The site on this ArsC/Spx/MgsR family protein from Lactococcus petauri poses a mixed chemical problem. Lysines, an arginine and glutamines lie among hydrophobic side chains, so a binder must satisfy charges and hydrogen bonds while covering oily surface. All structures and outcomes here come from computed assessments of the interface, and none from experiment.

Target: MIKIYYRRQCHSSKQAIQWLKKHEIPFELITINKLPKEELLRLLPLTDRGFNTFLRRPGKDGGDIQFLTTKLMGLKYNDAVEFLHKTPQLLKTPLIVEEDKFFIGYNNEEIRQFIPSVQRQRKLW

Starting nanobody: QVQLQESGGGLVQAGGSLRLSCAVSGIIFSDADMYWYRQAPGKQRELVAIIFDDGTSAYADSAKGRFTISRDNTKNTVYLQMDNLKPEDTAVYYCNAEYRGSDYWGQGTQVTVSS

Co-folded model of the target and the binder:
């Protein structure tokens, strides 16, 4: 089961949802503020960049994001996970997850990892 | 002036159906992404369904298989067909338009599902 954790007014989230629907790939649609702490704990070890994999970059007018990110980076691991879970505005969207496969953002090449084998065989024709 | 006006709510027995409508004015409706949200007493507002400007739709897990979102760009209206209603669906349902980086909300329509 593919889960997509999304945010409103996020173009990449819209693109990912549209792509999954176009390819008739079933998914569970979840708002980013409902990302479970247990999911964060499961996904963090799967990347070599740790928290940076999941964090939004501060924008030009993103002072709150920069302040909160600085606070996060000063916490011990378990406290940082809890803080991030309670502060979902720090999380980059979309977060697309299927078991141990996950991808953040929208990338036409990377999102194809979620195409089922049967559909890939049909496309070759 | 942007206006979103929901209608179609009411009292219905479990297993029944309702069709909600949301008439939109003051924007170019065909360029808007449309949403239905709901809020039950004592709970946070939650997404029910999305329909994008290109007609692509998606559903929260609680709505999947029972609810259908649709839009009619000639009438500037978005719909939510709700089938096999359960008491847990009792909430105020809100129409929301995302248009050019801004959000616009309706006032809500009450849906009450009795057992």

Numbering runs sequentially along each chain, with no antibody scheme. The target presents helical Lys14, Ile17, Gln18 and Lys21; strand residues Tyr6, Glu28, Leu29 and Thr31; and loop residues Arg8, Gln9, Phe27 and Lys34. Each step changes the parent, meaning the best design so far. Changed residues always belong to the binder, and the partners they touch belong to the target.

Problem 1. In CDR2, Ile50 packs against Tyr6 and Leu29, and Asp54 hydrogen-bonds to Gln18. What follows from p.Ile50Ser and p.Asp54Leu?

Solution. Predicted affinity falls sharply, and no reliable pose emerges. Serine probably covers too little hydrophobic surface, while leucine's side chain cannot hydrogen-bond. Either could be responsible.

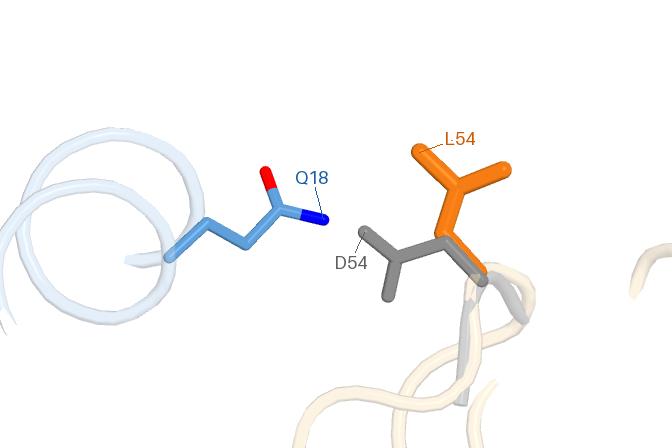
Change p.Asp54Leu near target Gln18, overlaid on the parent's pose, with the old side chain gray, the new orange and target residues blue. Throughout, dashed lines are the polar contacts of just the one model drawn; the text counts only contacts that most of the models share.

Problem 2. CDR2's Phe52 lies against Lys14, Ile17 and Gln18, while CDR3's Arg100 has no lasting partner. How do p.Phe52Leu and p.Arg100Ser fare?

Solution. Predicted affinity drops steeply, leaving the binder's placement uncertain. Leucine may be a poor substitute for a broad ring against the helix, though Ser100 could contribute.

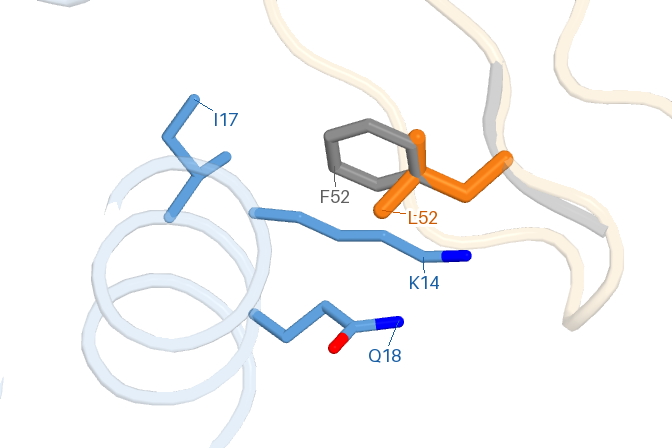
Change p.Phe52Leu on the parent's pose, with target Lys14, Ile17 and Gln18.

Problem 3. Asp33 in CDR1 forms a salt bridge with Lys14, and Asp54 bonds to Gln18. What do p.Asp33Leu and p.Asp54Leu do?

Solution. They bring a large fall in predicted affinity, with no dependable pose. Both polar partners would probably face hydrocarbon in place of a carboxylate.

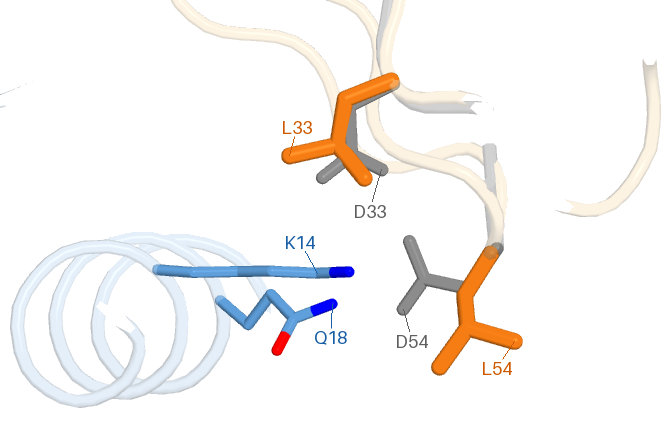
Changes p.Asp33Leu and p.Asp54Leu on the parent's pose, with target Lys14 and Gln18.

Problem 4. Phe52 and Asp54 both touch Gln18. What happens with p.Phe52Leu and p.Asp54Gly?

Solution. Predicted affinity falls heavily, and the complex cannot be modelled with confidence. Giving up the ring and the hydrogen bond together may leave the helix poorly held.

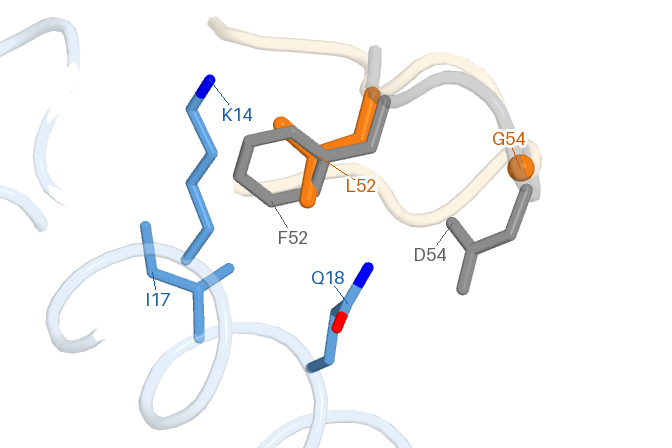
Changes p.Phe52Leu and p.Asp54Gly, with target Lys14, Ile17 and Gln18.

Problem 5. Phe52 covers the helix, CDR2's Ser57 grazes Lys21, and the backbone of CDR3's Gly101 bonds to Gln9. What of p.Phe52Gln, p.Ser57Asp and p.Gly101Gln?

Solution. A steep fall in predicted affinity leaves no trustworthy pose. Polar glutamine probably suits Ile17 poorly, and replacing glycine may strain CDR3, but the three effects cannot be separated.

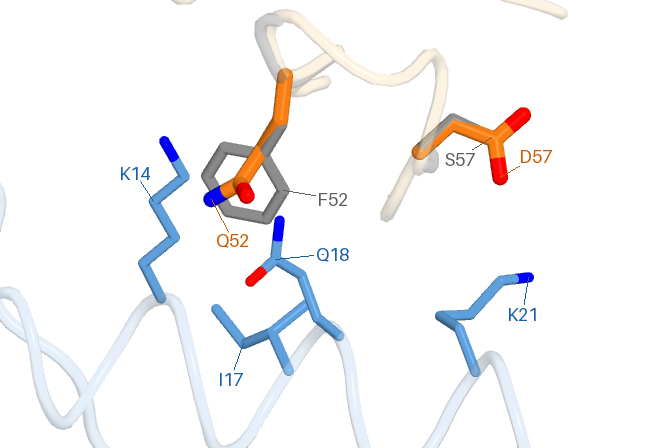
Changes p.Phe52Gln and p.Ser57Asp on the parent's pose, with target Lys14, Ile17, Gln18 and Lys21.

Problem 6. CDR1's Tyr35 rests against Arg8, and Ser57 just reaches Lys21. How do p.Tyr35Phe and p.Ser57Asp fare?

Solution. Predicted affinity rises greatly, and this variant becomes the parent. Asp57 makes a salt bridge and a backbone hydrogen bond with Lys21. Phe35 has no steady contact here, and binder Ile50 loses Tyr6. The new charge pair is the likeliest explanation, although neither change is tested alone.

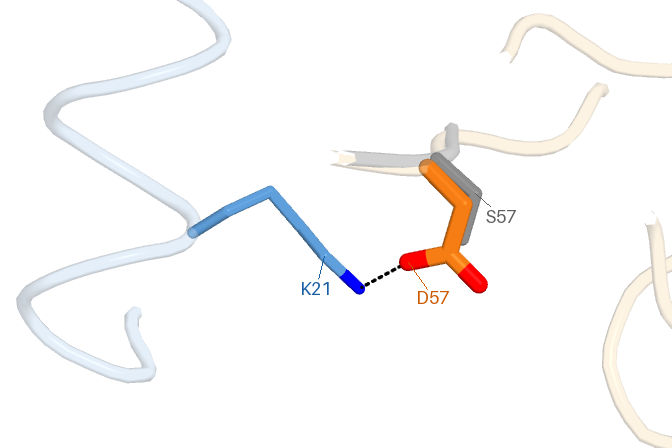
Change p.Ser57Asp, with target Lys21.

Problem 7. Asp33 packs and pairs with Lys14, while CDR2's Thr56 touches Gln18 and Lys21. What follows from p.Asp33Asn and p.Thr56Leu?

Solution. Predicted affinity falls a long way, without a credible pose. Asparagine keeps aspartate's size but lacks the charge for a salt bridge, and leucine may crowd the helix.

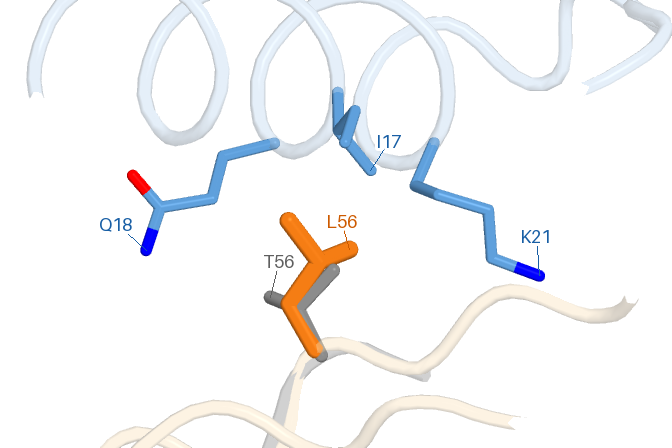
Change p.Thr56Leu on the parent's pose, with target Ile17, Gln18 and Lys21.

Problem 8. Asp33 pairs with Lys14, Phe52 covers the helix, and CDR2's Ala58 touches Phe27. What do p.Asp33Tyr, p.Phe52Trp and p.Ala58Val do?

Solution. Predicted affinity falls, and the binder adopts a different pose. Tyr33 packs against Tyr6, Arg8, Lys14 and Ile17 and bonds to the Arg8 backbone. Trp52 keeps the helix contacts, while Val58 meets Gln18 in place of Phe27. The added packing apparently cannot repay the lost salt bridge and the rearrangement.

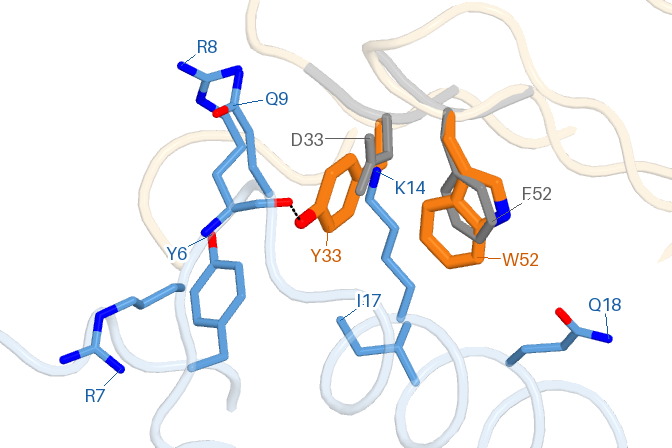
Changes p.Asp33Tyr and p.Phe52Trp, the old binder overlaid on the new pose, with target residues including Tyr6, Arg8, Lys14 and Ile17.

Problem 9. Asp33 and CDR2's Asp53 both form salt bridges with Lys14. What happens with p.Asp33Lys and p.Asp53Asn?

Solution. The fall in predicted affinity is severe, and the pose is unresolved. Lys14 would lose both acidic partners and face a positive charge, which probably repels it.

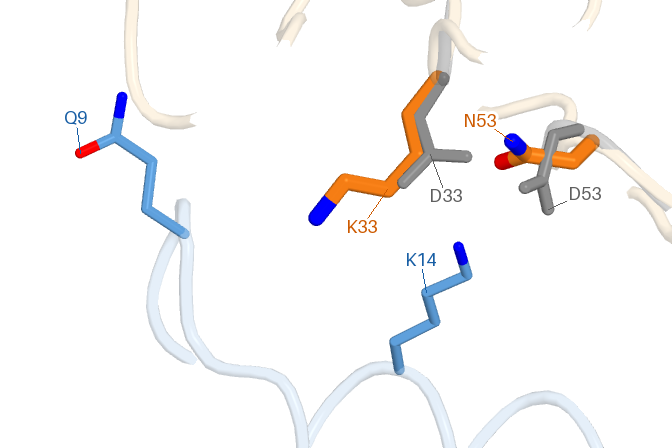
Changes p.Asp33Lys and p.Asp53Asn on the parent's pose, with target Gln9 and Lys14.

Problem 10. Thr56 touches Gln18 and Lys21. In CDR3, Asn96 bonds to Arg8, and Asp103 pairs with Arg8 and bonds to Gln9. What of p.Thr56Ile, p.Asn96Arg and p.Asp103Ser?

Solution. Predicted affinity plunges, and no convincing pose is found. Adding a positive charge near Arg8 while removing a negative one is a plausible cause, though Ile56's bulk may also matter.

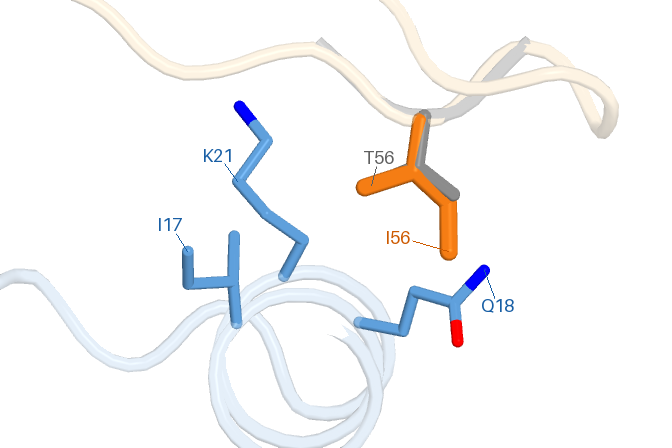
Change p.Thr56Ile on the parent's pose, with target Ile17, Gln18 and Lys21.

Problem 11. Asp54 bonds to Gln18, and Thr56 packs against Gln18 and Lys21. How do p.Asp54Asn and p.Thr56Glu fare?

Solution. Predicted affinity falls markedly, with the placement in doubt. Asparagine can still hydrogen-bond and glutamate could attract Lys21, so the cause is unclear. Position 54 may need its charge, or position 56 a short side chain.

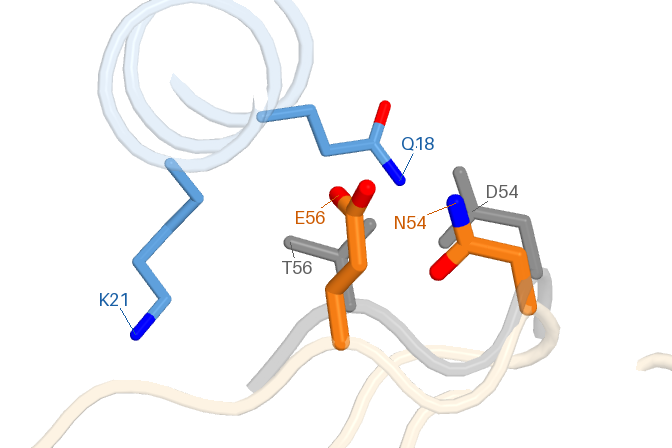
Changes p.Thr56Glu and p.Asp54Asn, with target Gln18 and Lys21.

Problem 12. Ile50 packs against Leu29, CDR2's Tyr59 brushes it, and Asp54 bonds to Gln18. What follows from p.Ile50Gly, p.Asp54Asn and p.Tyr59Ser?

Solution. Again predicted affinity falls far, and no firm pose appears. Shrinking two side chains probably uncovers Leu29, but Asn54, shared with the previous step, is also suspect.

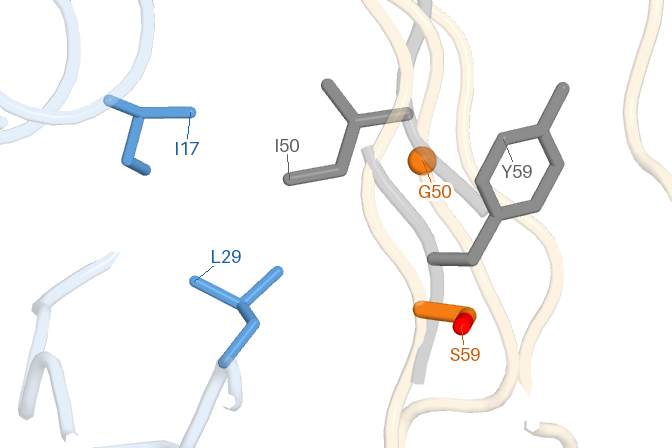
Changes p.Tyr59Ser and p.Ile50Gly, with target Ile17 and Leu29.

Problem 13. In CDR3, Asn96 bonds to Arg8, and Ser102 lightly touches Gln9. What do p.Asn96Thr and p.Ser102Asn do?

Solution. Predicted affinity rises, and both changes pass into the parent. Thr96 keeps the hydrogen bond and adds packing against Arg8, while Asn102 only skims Gln9. Elsewhere, binder Ile50 regains Tyr6 and Asp103 packs against Gln9. Threonine's pairing of a hydroxyl with a methyl may suit arginine, though its share of the gain is unknown.

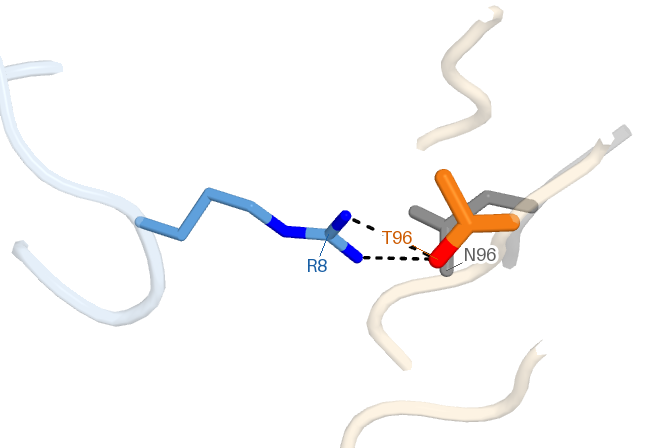
Change p.Asn96Thr, with target Arg8.

Problem 14. Asp53 pairs with Lys14, and Tyr59 grazes Leu29. What happens with p.Asp53Lys and p.Tyr59Arg?

Solution. Predicted affinity falls sharply. Lys53 sits close to the like-charged Lys14, and binder Asp33 loses its packing there. Arg59 remains marginal, so turning attraction into repulsion is the likelier cause.

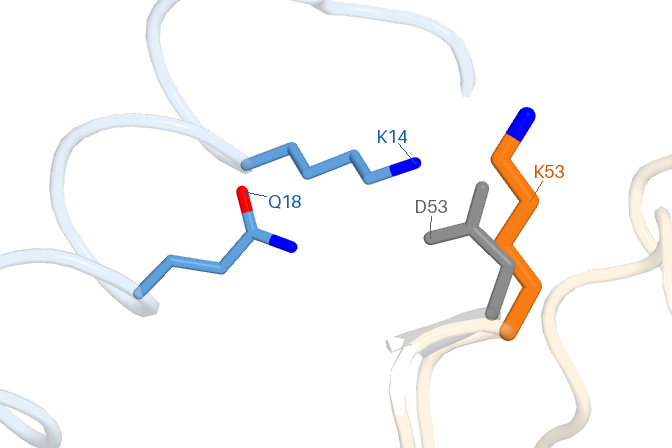
Change p.Asp53Lys, with target Lys14 and Gln18.

Problem 15. Ile50 covers Tyr6 and Leu29, and Tyr59 brushes Leu29. CDR3's Glu98 packs against Gln9 and bonds to its backbone. What of p.Ile50Leu, p.Tyr59Phe and p.Glu98Asp?

Solution. Predicted affinity rises, and all three are carried forward. Leu50 and Phe59 keep their predecessors' contacts. Asp98 keeps those of glutamate and adds a salt bridge and packing with Arg8, plus another hydrogen bond to Gln9. In the binder, Asn102 replaces Gly101 as a backbone partner of Gln9, and Asp103 loses its bonds to Arg8 and Gln9. The shorter acid may fit this loop better, but it is not tested alone.

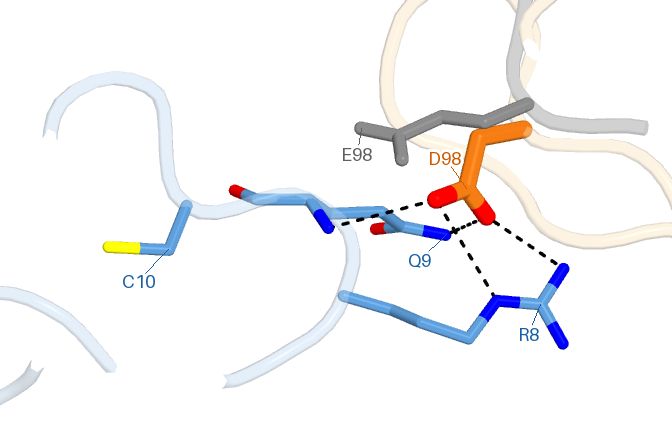
Change p.Glu98Asp, with target Arg8, Gln9 and Cys10.

Problem 16. Phe52 spans Lys14, Ile17 and Gln18, and Ala58 touches Phe27. How do p.Phe52Leu and p.Ala58Met fare?

Solution. There is a large fall in predicted affinity. Leu52 retains only Gln18. Met58 reaches Lys21, Phe27 and Leu29, but the binder's framework Leu47 loses Tyr6 and Leu29, and Leu50 loses Leu29. Binder Asp54 gains packing with Gln18, and Asp103 a bond to Gln9. Leucine seems too small for the helix, and methionine may push its neighbors off the strands.

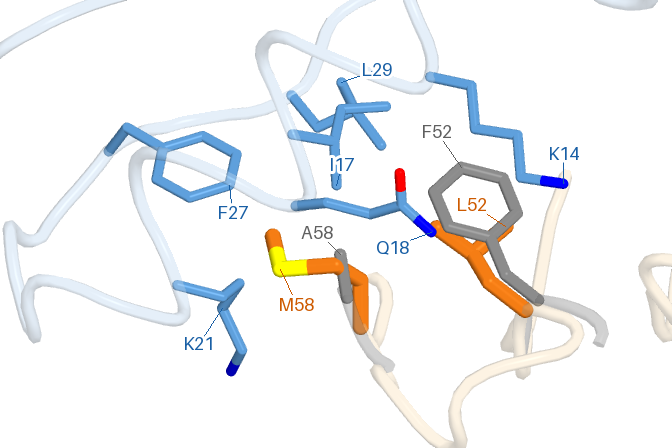
Changes p.Ala58Met and p.Phe52Leu, with target Lys14, Ile17, Gln18, Lys21, Phe27 and Leu29.

Problem 17. Ala58 touches Phe27, and Phe59 skims Leu29. What follows from p.Ala58Asp and p.Phe59Leu?

Solution. Predicted affinity falls. Asp58 packs against Lys21 and Phe27 and forms a salt bridge with Lys21, but binder Asp57 loses its own. Leu59 has no lasting contact. The new acid seems merely to take over an existing partner, while placing charge against a hydrophobic ring.

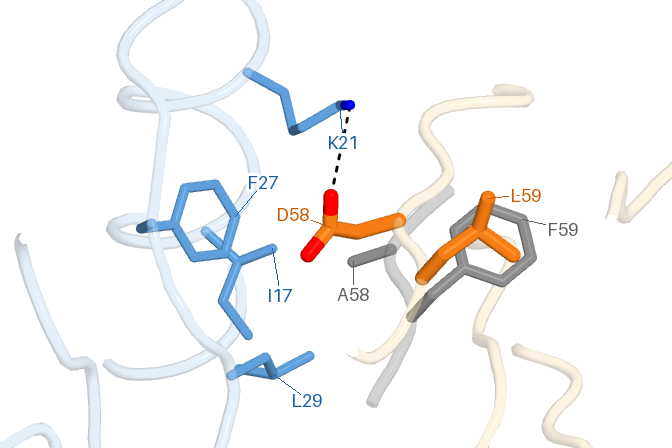
Changes p.Ala58Asp and p.Phe59Leu, with target Ile17, Lys21, Phe27 and Leu29.

Problem 18. Phe35 now rests against Arg8, and Thr56 against Gln18 and Lys21. What do p.Phe35Tyr and p.Thr56Val do?

Solution. Predicted affinity is about unchanged, and the parent stays. Both new residues keep the same contacts. Unless their effects cancel, neither hydroxyl matters much, which also points toward Asp57 as the source of the gain in step 6.

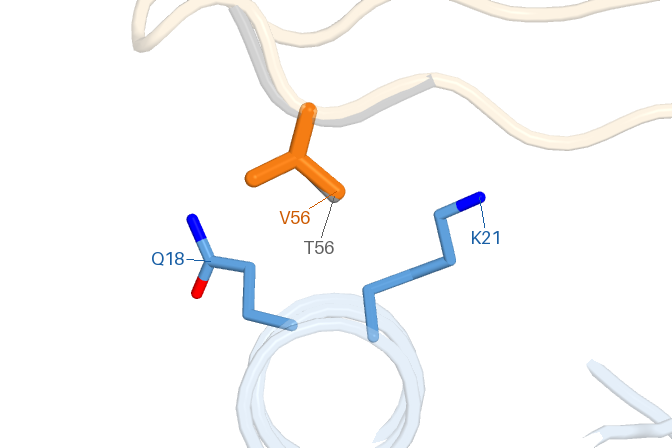
Change p.Thr56Val, with target Gln18 and Lys21.

The best design carries p.Tyr35Phe, p.Ile50Leu, p.Ser57Asp, p.Tyr59Phe, p.Asn96Thr, p.Glu98Asp and p.Ser102Asn. Its interface is confidently modelled, and its predicted affinity is far above that of the starting nanobody.

Final nanobody: QVQLQESGGGLVQAGGSLRLSCAVSGIIFSDADMFWYRQAPGKQRELVALIFDDGTDAFADSAKGRFTISRDNTKNTVYLQMDNLKPEDTAVYYCTADYRGNDYWGQGTQVTVSS

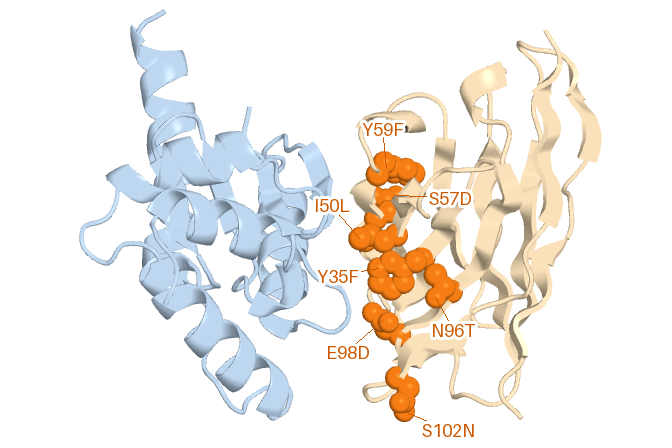
The whole final complex, target pale blue and binder pale orange, with side chains that differ from the start as orange spheres.

Because every step combines changes, preferences at single positions remain inferences. The predictions favor short acids facing the target's polar side chains: binder Asp33 and Asp53 at Lys14, Asp54 at Gln18, Asp57 at Lys21, and Asp98 at Arg8 and Gln9, with Thr96 supporting the Arg8 contact. For packing, they favor phenylalanine at binder position 52 against the helix, and leucine or isoleucine at 50, alongside Leu47, against Tyr6 and Leu29. Position 35 accepts phenylalanine or tyrosine, position 56 suits compact threonine or valine, and position 58 does best as alanine.

The predictions disfavor positive charges near the target's Lys14 or Arg8, neutralizing the acids at binder positions 33, 53 and 54, shrinking 50 or 52, and enlarging 56 or 58. An added contact appears to help little when it displaces one the binder already makes.